# Editing a minibinder against an Arabidopsis Gnk2-homologous domain

The target was the Gnk2-homologous domain of At4g11521, a putative cysteine-rich receptor-like protein kinase from Arabidopsis thaliana.

Target sequence: QTCFNGYFKPNGTYDLNRRRILSSLASKVTAHNGFYSSTIGQNPNQMFIISMCIPGTKPERCSDCIKGSTDGLLRSCPNQTVGYVWPDCCMVRYSNISF

Starting 67-residue minibinder: MIEVIYGKYTDDDGEEYNKEIISKEEKDGTLKVAIILRNKKELLVFVRIFDLKTGELLRAWEYEKKN

The two are predicted to dock like this:
């Protein structure tokens, strides 16, 4: 797992956006053929989310992997604006949008 | 920024692969992700390219080569 870049205020708008999408991510990925990406929120609390499973992965394995990954990111990246992990058969990445 | 992650992967049929994941964020605001699975039998590559501003998947392709 990797956490980096700047910091957000715990329970602030960015954190709430992050927690909201991470909690629903497994269902979104399985509903979208093993892949989901989106931009969430508004400046300055905008973020990019991407999650996927390796093509061919059974939906239950994919869902379990993503749920474990989102729980892990919330524990390991308590306030960093970028976090990602790539275990077993899946990937989850959230990042702030700043160009 | 380029990130490379190495690992192992066993698919649902028990087939084992060496796994390499390469991600690259480009200056133009795109993210490229490649998943490379390799063993003695085959090479499987999955590529996905995203627009970081919109969250949109821009391109997807796959490649397979059997030994």
């Amino acid at each position: 797992q990797t956490c980096f870049n700047g910091y957000f205020k715990p329970n602030g708008t960015y954190d709430l956006n992050r927690r909201r999408i991470l909690s629903s991510l497994a269902s979104k990925v399985t509903a979208h053929n093993g892949f989901y990406s989106s931009t969430i929120g508004q400046n300055p609390n905008q973020m990019f989310i991407i999650s996927m499973c390796i093509p061919g992965t059974k939906p239950e394995r994919c869902s379990d992997c993503i749920k474990g990954s989102t729980d892990g990111l919330l524990r390991s990246c308590p306030n960093q604006t970028v976090g990602y992990v790539w275990p077993d058969c899946c990937m989850v990445r959230y990042s702030n949008i700043s160009f | 920024m380029i990130e490379v992650i190495y690992g192992k992967y066993t698919d649902d049929d028990g087939e084992e692969y060496n796994k390499e994941i390469i991600s690259k964020e480009e200056k133009d605001g795109t993210l490229k992700v490649a998943i490379i699975l390799r063993n003695k039998k085959e090479l499987l590559v999955f590529v996905r390219i995203f627009d970081l501003k919109t969250g949109e998947l821009l391109r997807a392709w796959e490649y397979e080569k059997k030994n």

All structures and binding outcomes here were computed, not measured.

The site spanned a largely hydrophobic face of the target's sheet (Phe35, Phe48, Ile50, Met52, Tyr84) and nearby loops carrying Ile54, Trp86 and Phe99. The target's Ser37, Thr39, Arg61 and Arg93 offered polar partners. Each trial edited the parent sequence, meaning the best design so far.

## Trial 1: E25T/K53E

The binder's Glu25 formed a salt bridge with target Arg93, and its loop residue Lys53 touched target Phe99. By the model's reckoning, the variant bound about as well as the parent sequence, which was kept.

The pose shifted: Thr25 met Phe99, and Glu53 found no lasting partner. Binder Glu3 left target Tyr84 to pair with Arg93, perhaps compensating for the lost bridge.

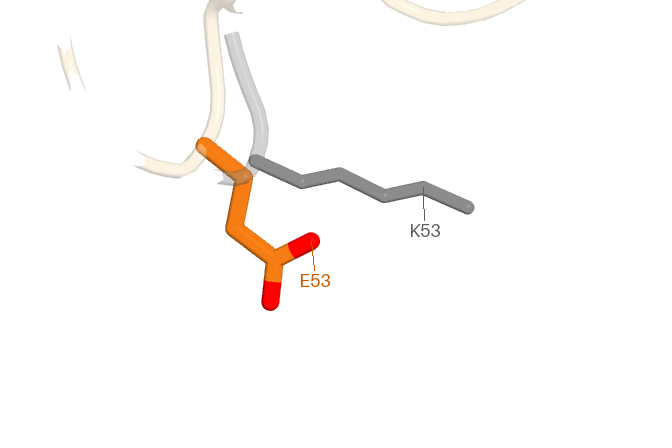
K53E, with the earlier binder overlaid and no target residue near enough to draw; close-ups show old side chains gray, new ones orange and target residues blue. Throughout, dashed lines are the polar contacts of just the one model drawn; a bond that most other predictions lack is treated as absent in the text.

## Trial 2: E25D/F50M/D51Q

Alongside the Glu25 edit came two in the binder's fourth strand. Phe50 lay against target Phe35, Ser37, Phe48, Ile50 and Met52, while Asp51 grazed Phe48. Predicted binding went up, and this variant became the parent sequence.

Asp25 kept the salt bridge, Gln51 remained peripheral, and Met50 retained every partner except Met52. Binder Leu31, Ile35 and Arg48 gained contacts with target Ile50, Ile54 and Phe35, respectively. Flexible methionine may have let the sheets settle together, though no edit was tested alone.

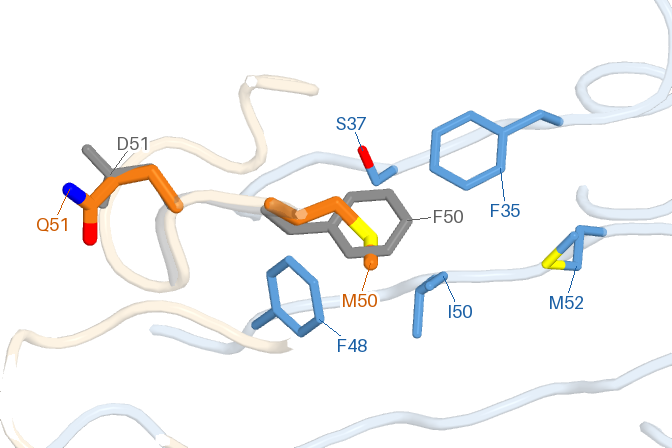
F50M/D51Q with target Phe35, Ser37, Phe48, Ile50 and Met52.

## Trial 3: D12Y/L52W

Both edits fell in binder loops. Asp12 hydrogen-bonded to the backbone of target Lys58 and paired with Arg61; Leu52 touched target Phe48. Modelled affinity was far lower than the parent's.

Tyr12 touched both partners but lost the polar bonds. Trp52 added target Ser98 and Phe99, while binder Leu31 and Met50 lost Phe48. The missing charge, crowding by tryptophan, or both could have been responsible.

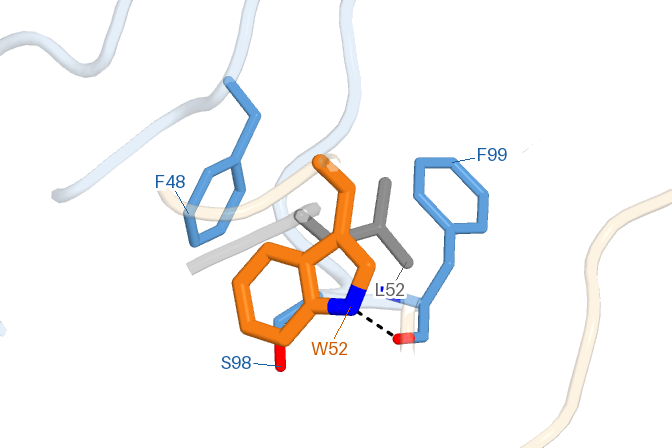
L52W with target Phe48, Ser98 and Phe99.

## Trial 4: R48K/L52I

The binder's Arg48, in strand four, rested on target Phe35 and Met52, and its Leu52 on target Phe48. Computed affinity increased, and both edits were carried into the parent sequence.

Lys48 and Ile52 preserved those contacts. The Ile52 backbone also hydrogen-bonded to target Thr39, and binder Val33 reached target Met52. These modest changes of shape plausibly tightened the fit together.

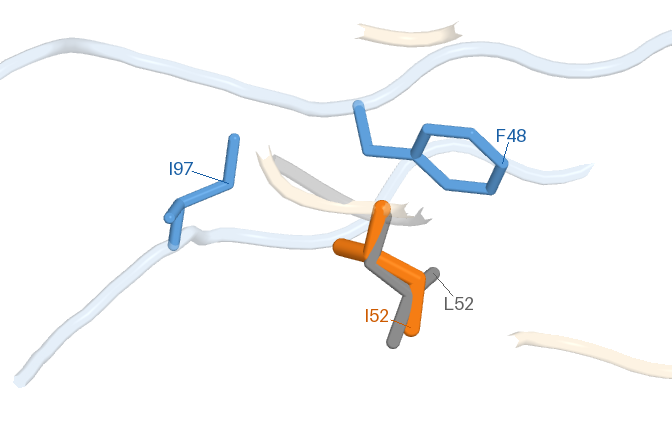
L52I with target Phe48 and Ile97.

## Trial 5: I5Y/K48R/L57K

In the binder's first strand, Ile5 touched target Tyr84. Its Lys48 and, in strand five, Leu57 both met target Phe35. The variant was predicted to underperform the parent by a wide margin.

Tyr5 added a hydrogen bond to Tyr84 and reached target Trp86, but Arg48 only skimmed the target and Lys57 had no stable contact. Uncovering the hydrophobic Phe35 may have outweighed the additions.

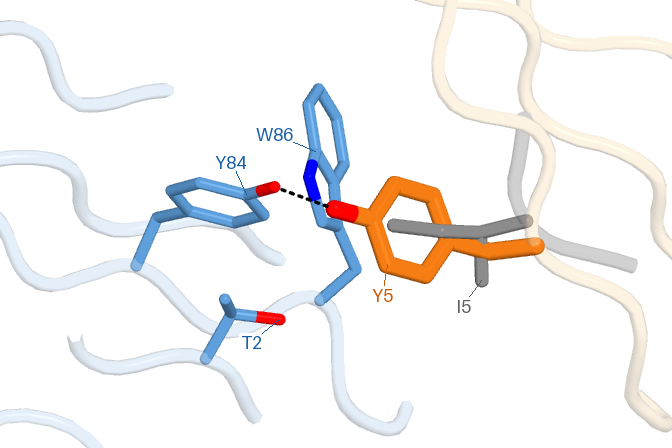
I5Y with target Thr2, Tyr84 and Trp86.

## Trial 6: D11N/L31H/G55R

Binder Asp11 brushed target Arg61, and Leu31, in strand three, covered target Phe48 and Ile50. The binder's Gly55 made backbone hydrogen bonds to target Ser37 and Thr39. The predicted outcome was a large loss.

No reliable pose emerged, leaving the new contacts unknown. Histidine may have been too polar for its patch, or arginine too bulky for such a close backbone approach.

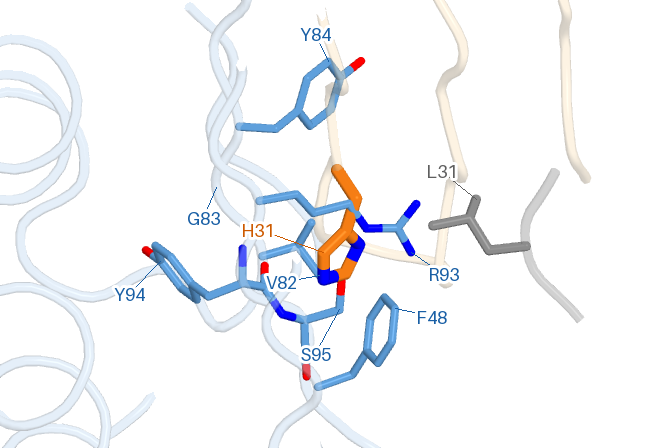
L31H on the parent's pose, with nearby target residues including Phe48, Tyr84 and Arg93.

## Trial 7: Y9D/G55L

The binder's first-strand Tyr9 lay on target Ile54 and Cys89 and hydrogen-bonded to Thr57, while its Gly55 bonded to target Ser37 and Thr39. The model rated this variant a much weaker binder than the parent.

Its placement was uncertain. Aspartate removed a ring from a hydrophobic contact, and leucine may have obstructed the backbone bonds.

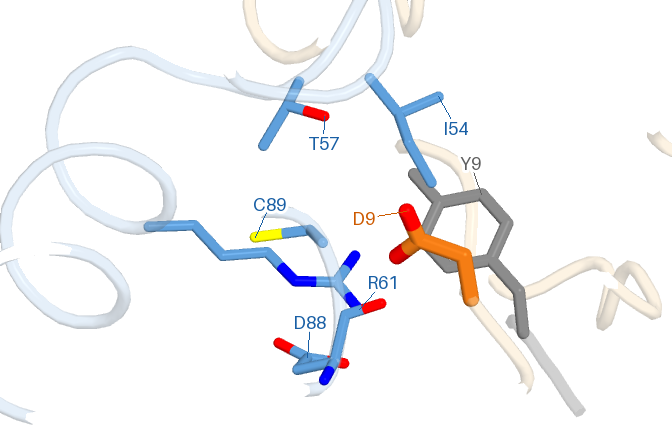
Y9D on the parent's pose, with target Ile54, Thr57, Arg61, Asp88 and Cys89.

## Trial 8: I5L/L37A/Q51M

Binder Ile5 touched target Tyr84, Leu37 in strand three touched target Ile54, and Gln51 grazed target Phe48. Predicted binding went sharply down.

The model settled on no convincing complex. Alanine could have left a gap beside Ile54, but the other edits could also have contributed.

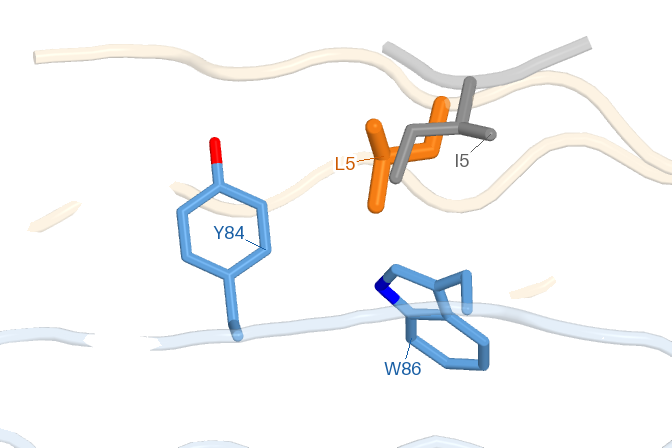
I5L on the parent's pose, with target Tyr84 and Trp86.

## Trial 9: D11W/L31E/L37F

Binder Asp11 sat at the fringe by target Arg61, while binder Leu31 covered target Phe48 and Ile50 and binder Leu37 met target Ile54. Expected affinity was much lower than the parent's.

Without a dependable pose, the cause stayed open. Burying glutamate against nonpolar residues would be costly, and either new ring might have been too large.

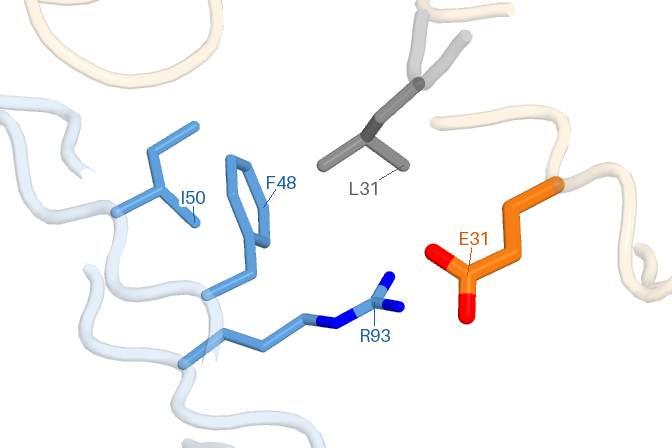
L31E on the parent's pose, with target Phe48, Ile50 and Arg93.

## Trial 10: I5V/D12E/K19R

The binder's Ile5 touched target Tyr84, and its Asp12 held target Lys58 and Arg61. Its second-strand Lys19 hydrogen-bonded to the backbone of target Asp88. Computed affinity decreased steeply.

Glu12 kept its bonds, Val5 moved to target Trp86, and Arg19 bonded to the target backbone from Trp86 to Asp88. However, binder Met1, Leu31 and Val33 lost target Phe4, Phe48 and Met52, respectively. With other contacts gained too, the interface did not clearly explain the drop.

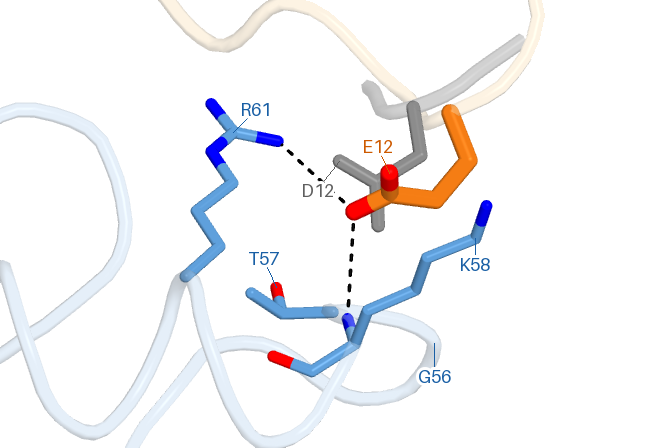
D12E with target Gly56, Thr57, Lys58 and Arg61.

## Trial 11: D12E/K48F

Binder Asp12 engaged target Lys58 and Arg61, and binder Lys48 lay across target Phe35 and Met52. Modelled binding paralleled that of the parent sequence, which stayed in place.

Both replacements kept those partners, and Glu12 also touched target Thr57. Either acid apparently suited position 12, pointing to I5V or K19R as the likelier trouble in trial 10.

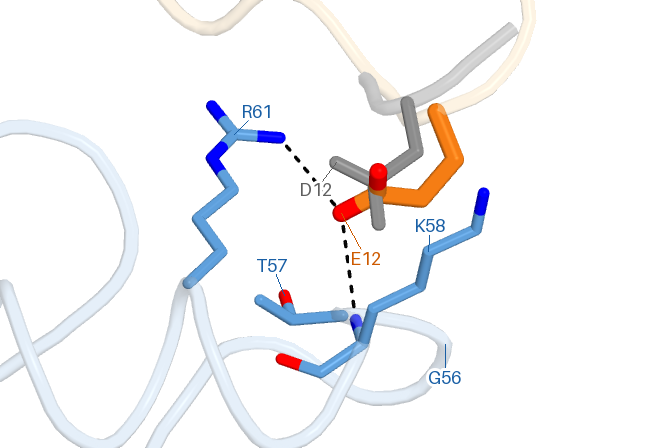
D12E beside the target's Gly56, Thr57, Lys58 and Arg61.

## Trial 12: Y9F/L31N/L57H

Binder Tyr9 hydrogen-bonded to target Thr57, while binder Leu31 covered target Phe48 and Ile50 and binder Leu57 touched target Phe35. Relative to the parent, the prediction was a heavy loss.

No trustworthy pose was found. Removing the tyrosine hydroxyl and making two hydrophobic contacts polar could each have hurt.

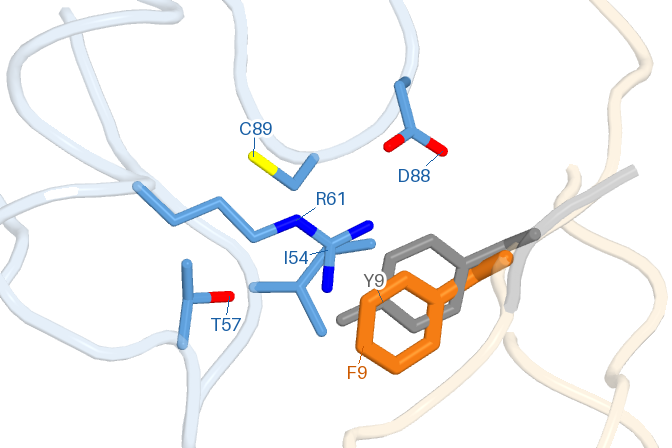
Y9F with target Ile54, Thr57, Arg61, Asp88 and Cys89.

## Trial 13: K19Y/L37M

The binder's Lys19 bonded to the backbone of target Asp88, and its Leu37 rested on target Ile54. By the model's estimate, the variant bound far more weakly than the parent.

The complex could not be placed reliably. Tyrosine lacks lysine's flexible, charged tip, and methionine may have fitted Ile54 less well.

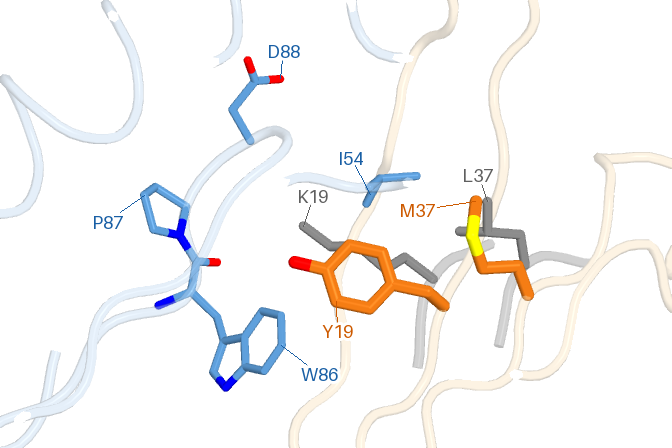
K19Y/L37M on the parent's pose, with target Ile54, Trp86, Pro87 and Asp88.

## Trial 14: Y9F/I52Q

Binder Tyr9 met target Ile54, Thr57 and Cys89, while binder Ile52 touched target Phe48 and bonded through its backbone to Thr39. Predicted binding fell a long way.

The pose was again unresolved. Both Y9F variants fared poorly, suggesting that the hydroxyl mattered, but both also made hydrophobic contacts polar.

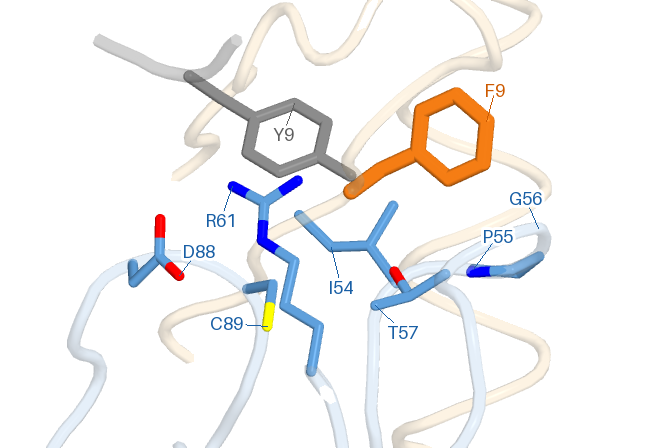
Y9F on the parent's pose, with nearby target residues including Ile54, Thr57 and Cys89.

## Trial 15: D25Y/V33L/K53G

Binder Asp25 paired with target Arg93, and binder Val33, in strand three, touched target Met52 and Trp86. The binder's Lys53 met target Thr39 and Phe99. Modelled affinity was far below the parent's.

The pose shifted. Tyr25 hydrogen-bonded to Arg93, Leu33 lost Trp86, and Gly53 bonded to target Ser37 instead. Binder Glu3 picked up Arg93, but first-strand contacts with target Phe4, Tyr84 and Thr57 were lost, which probably contributed.

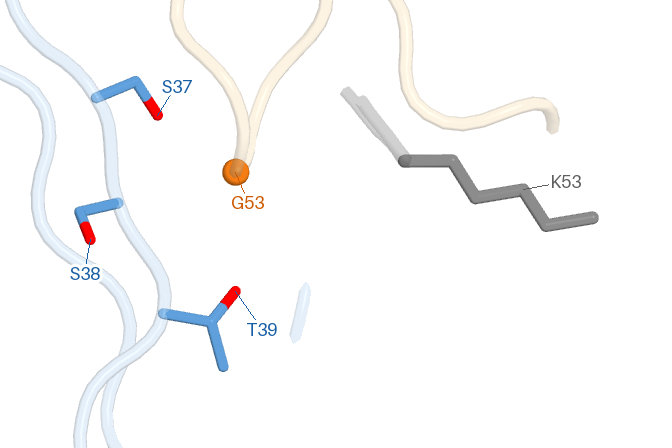
K53G, with the earlier binder overlaid, beside target Ser37, Ser38 and Thr39.

## Trial 16: K19M/D25E/M50F

Binder Lys19 bonded to target Asp88, binder Asp25 paired with target Arg93, and binder Met50 lay on the patch around target Phe35 and Phe48. Predicted affinity decreased greatly.

No credible pose formed. Two edits restored starting residues, making the loss of lysine's hydrogen-bond donor a suspect, although the reversions may also have cost binding.

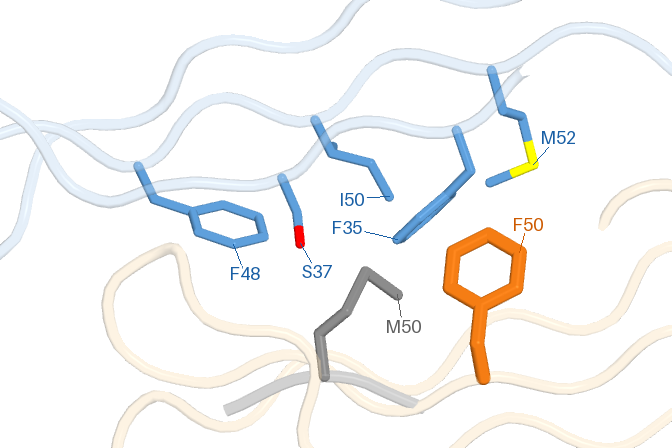
M50F on the parent's pose, with target Phe35, Ser37, Phe48, Ile50 and Met52.

## What this target wants from a binder

The best design came from trial 4 and carried E25D/R48K/F50M/D51Q/L52I. It had a confidently modelled interface and was predicted to bind far better than the start.

Final sequence: MIEVIYGKYTDDDGEEYNKEIISKDEKDGTLKVAIILRNKKELLVFVKIMQIKTGELLRAWEYEKKN

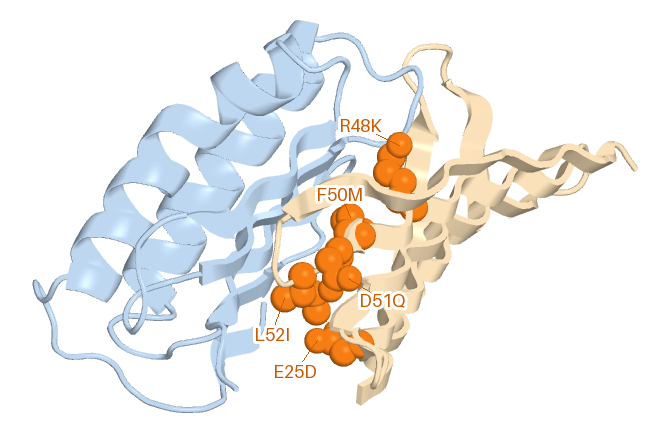
The final complex, with the target pale blue, the binder pale orange and side chains changed from the start as orange spheres.

Because edits came in groups, these preferences are inferences. The predictions favor moderately sized hydrophobic side chains over the target's Phe35, Phe48 and Ile50, supplied by binder Leu31, Met50, Ile52 and Leu57, with lysine or phenylalanine at binder position 48. Binder Ile5, Val33, Ile35 and Leu37 extended that cover to target Tyr84, Met52, Trp86 and Ile54.

Around this core, the predictions favor an acid at binder position 12 for target Arg61, Asp25 for target Arg93, Tyr9 for target Thr57 and Lys19 for the target's Asp88 backbone. They also favor glycine at binder position 55, where the backbone approached target Ser37 and Thr39.

They argue against polar replacements at binder positions 31, 52 and 57, bulk at 55, and any change at 5, 19 or 37 of the kinds tried. Added hydrogen bonds did not rescue predicted binding in variants that lost established hydrophobic contacts.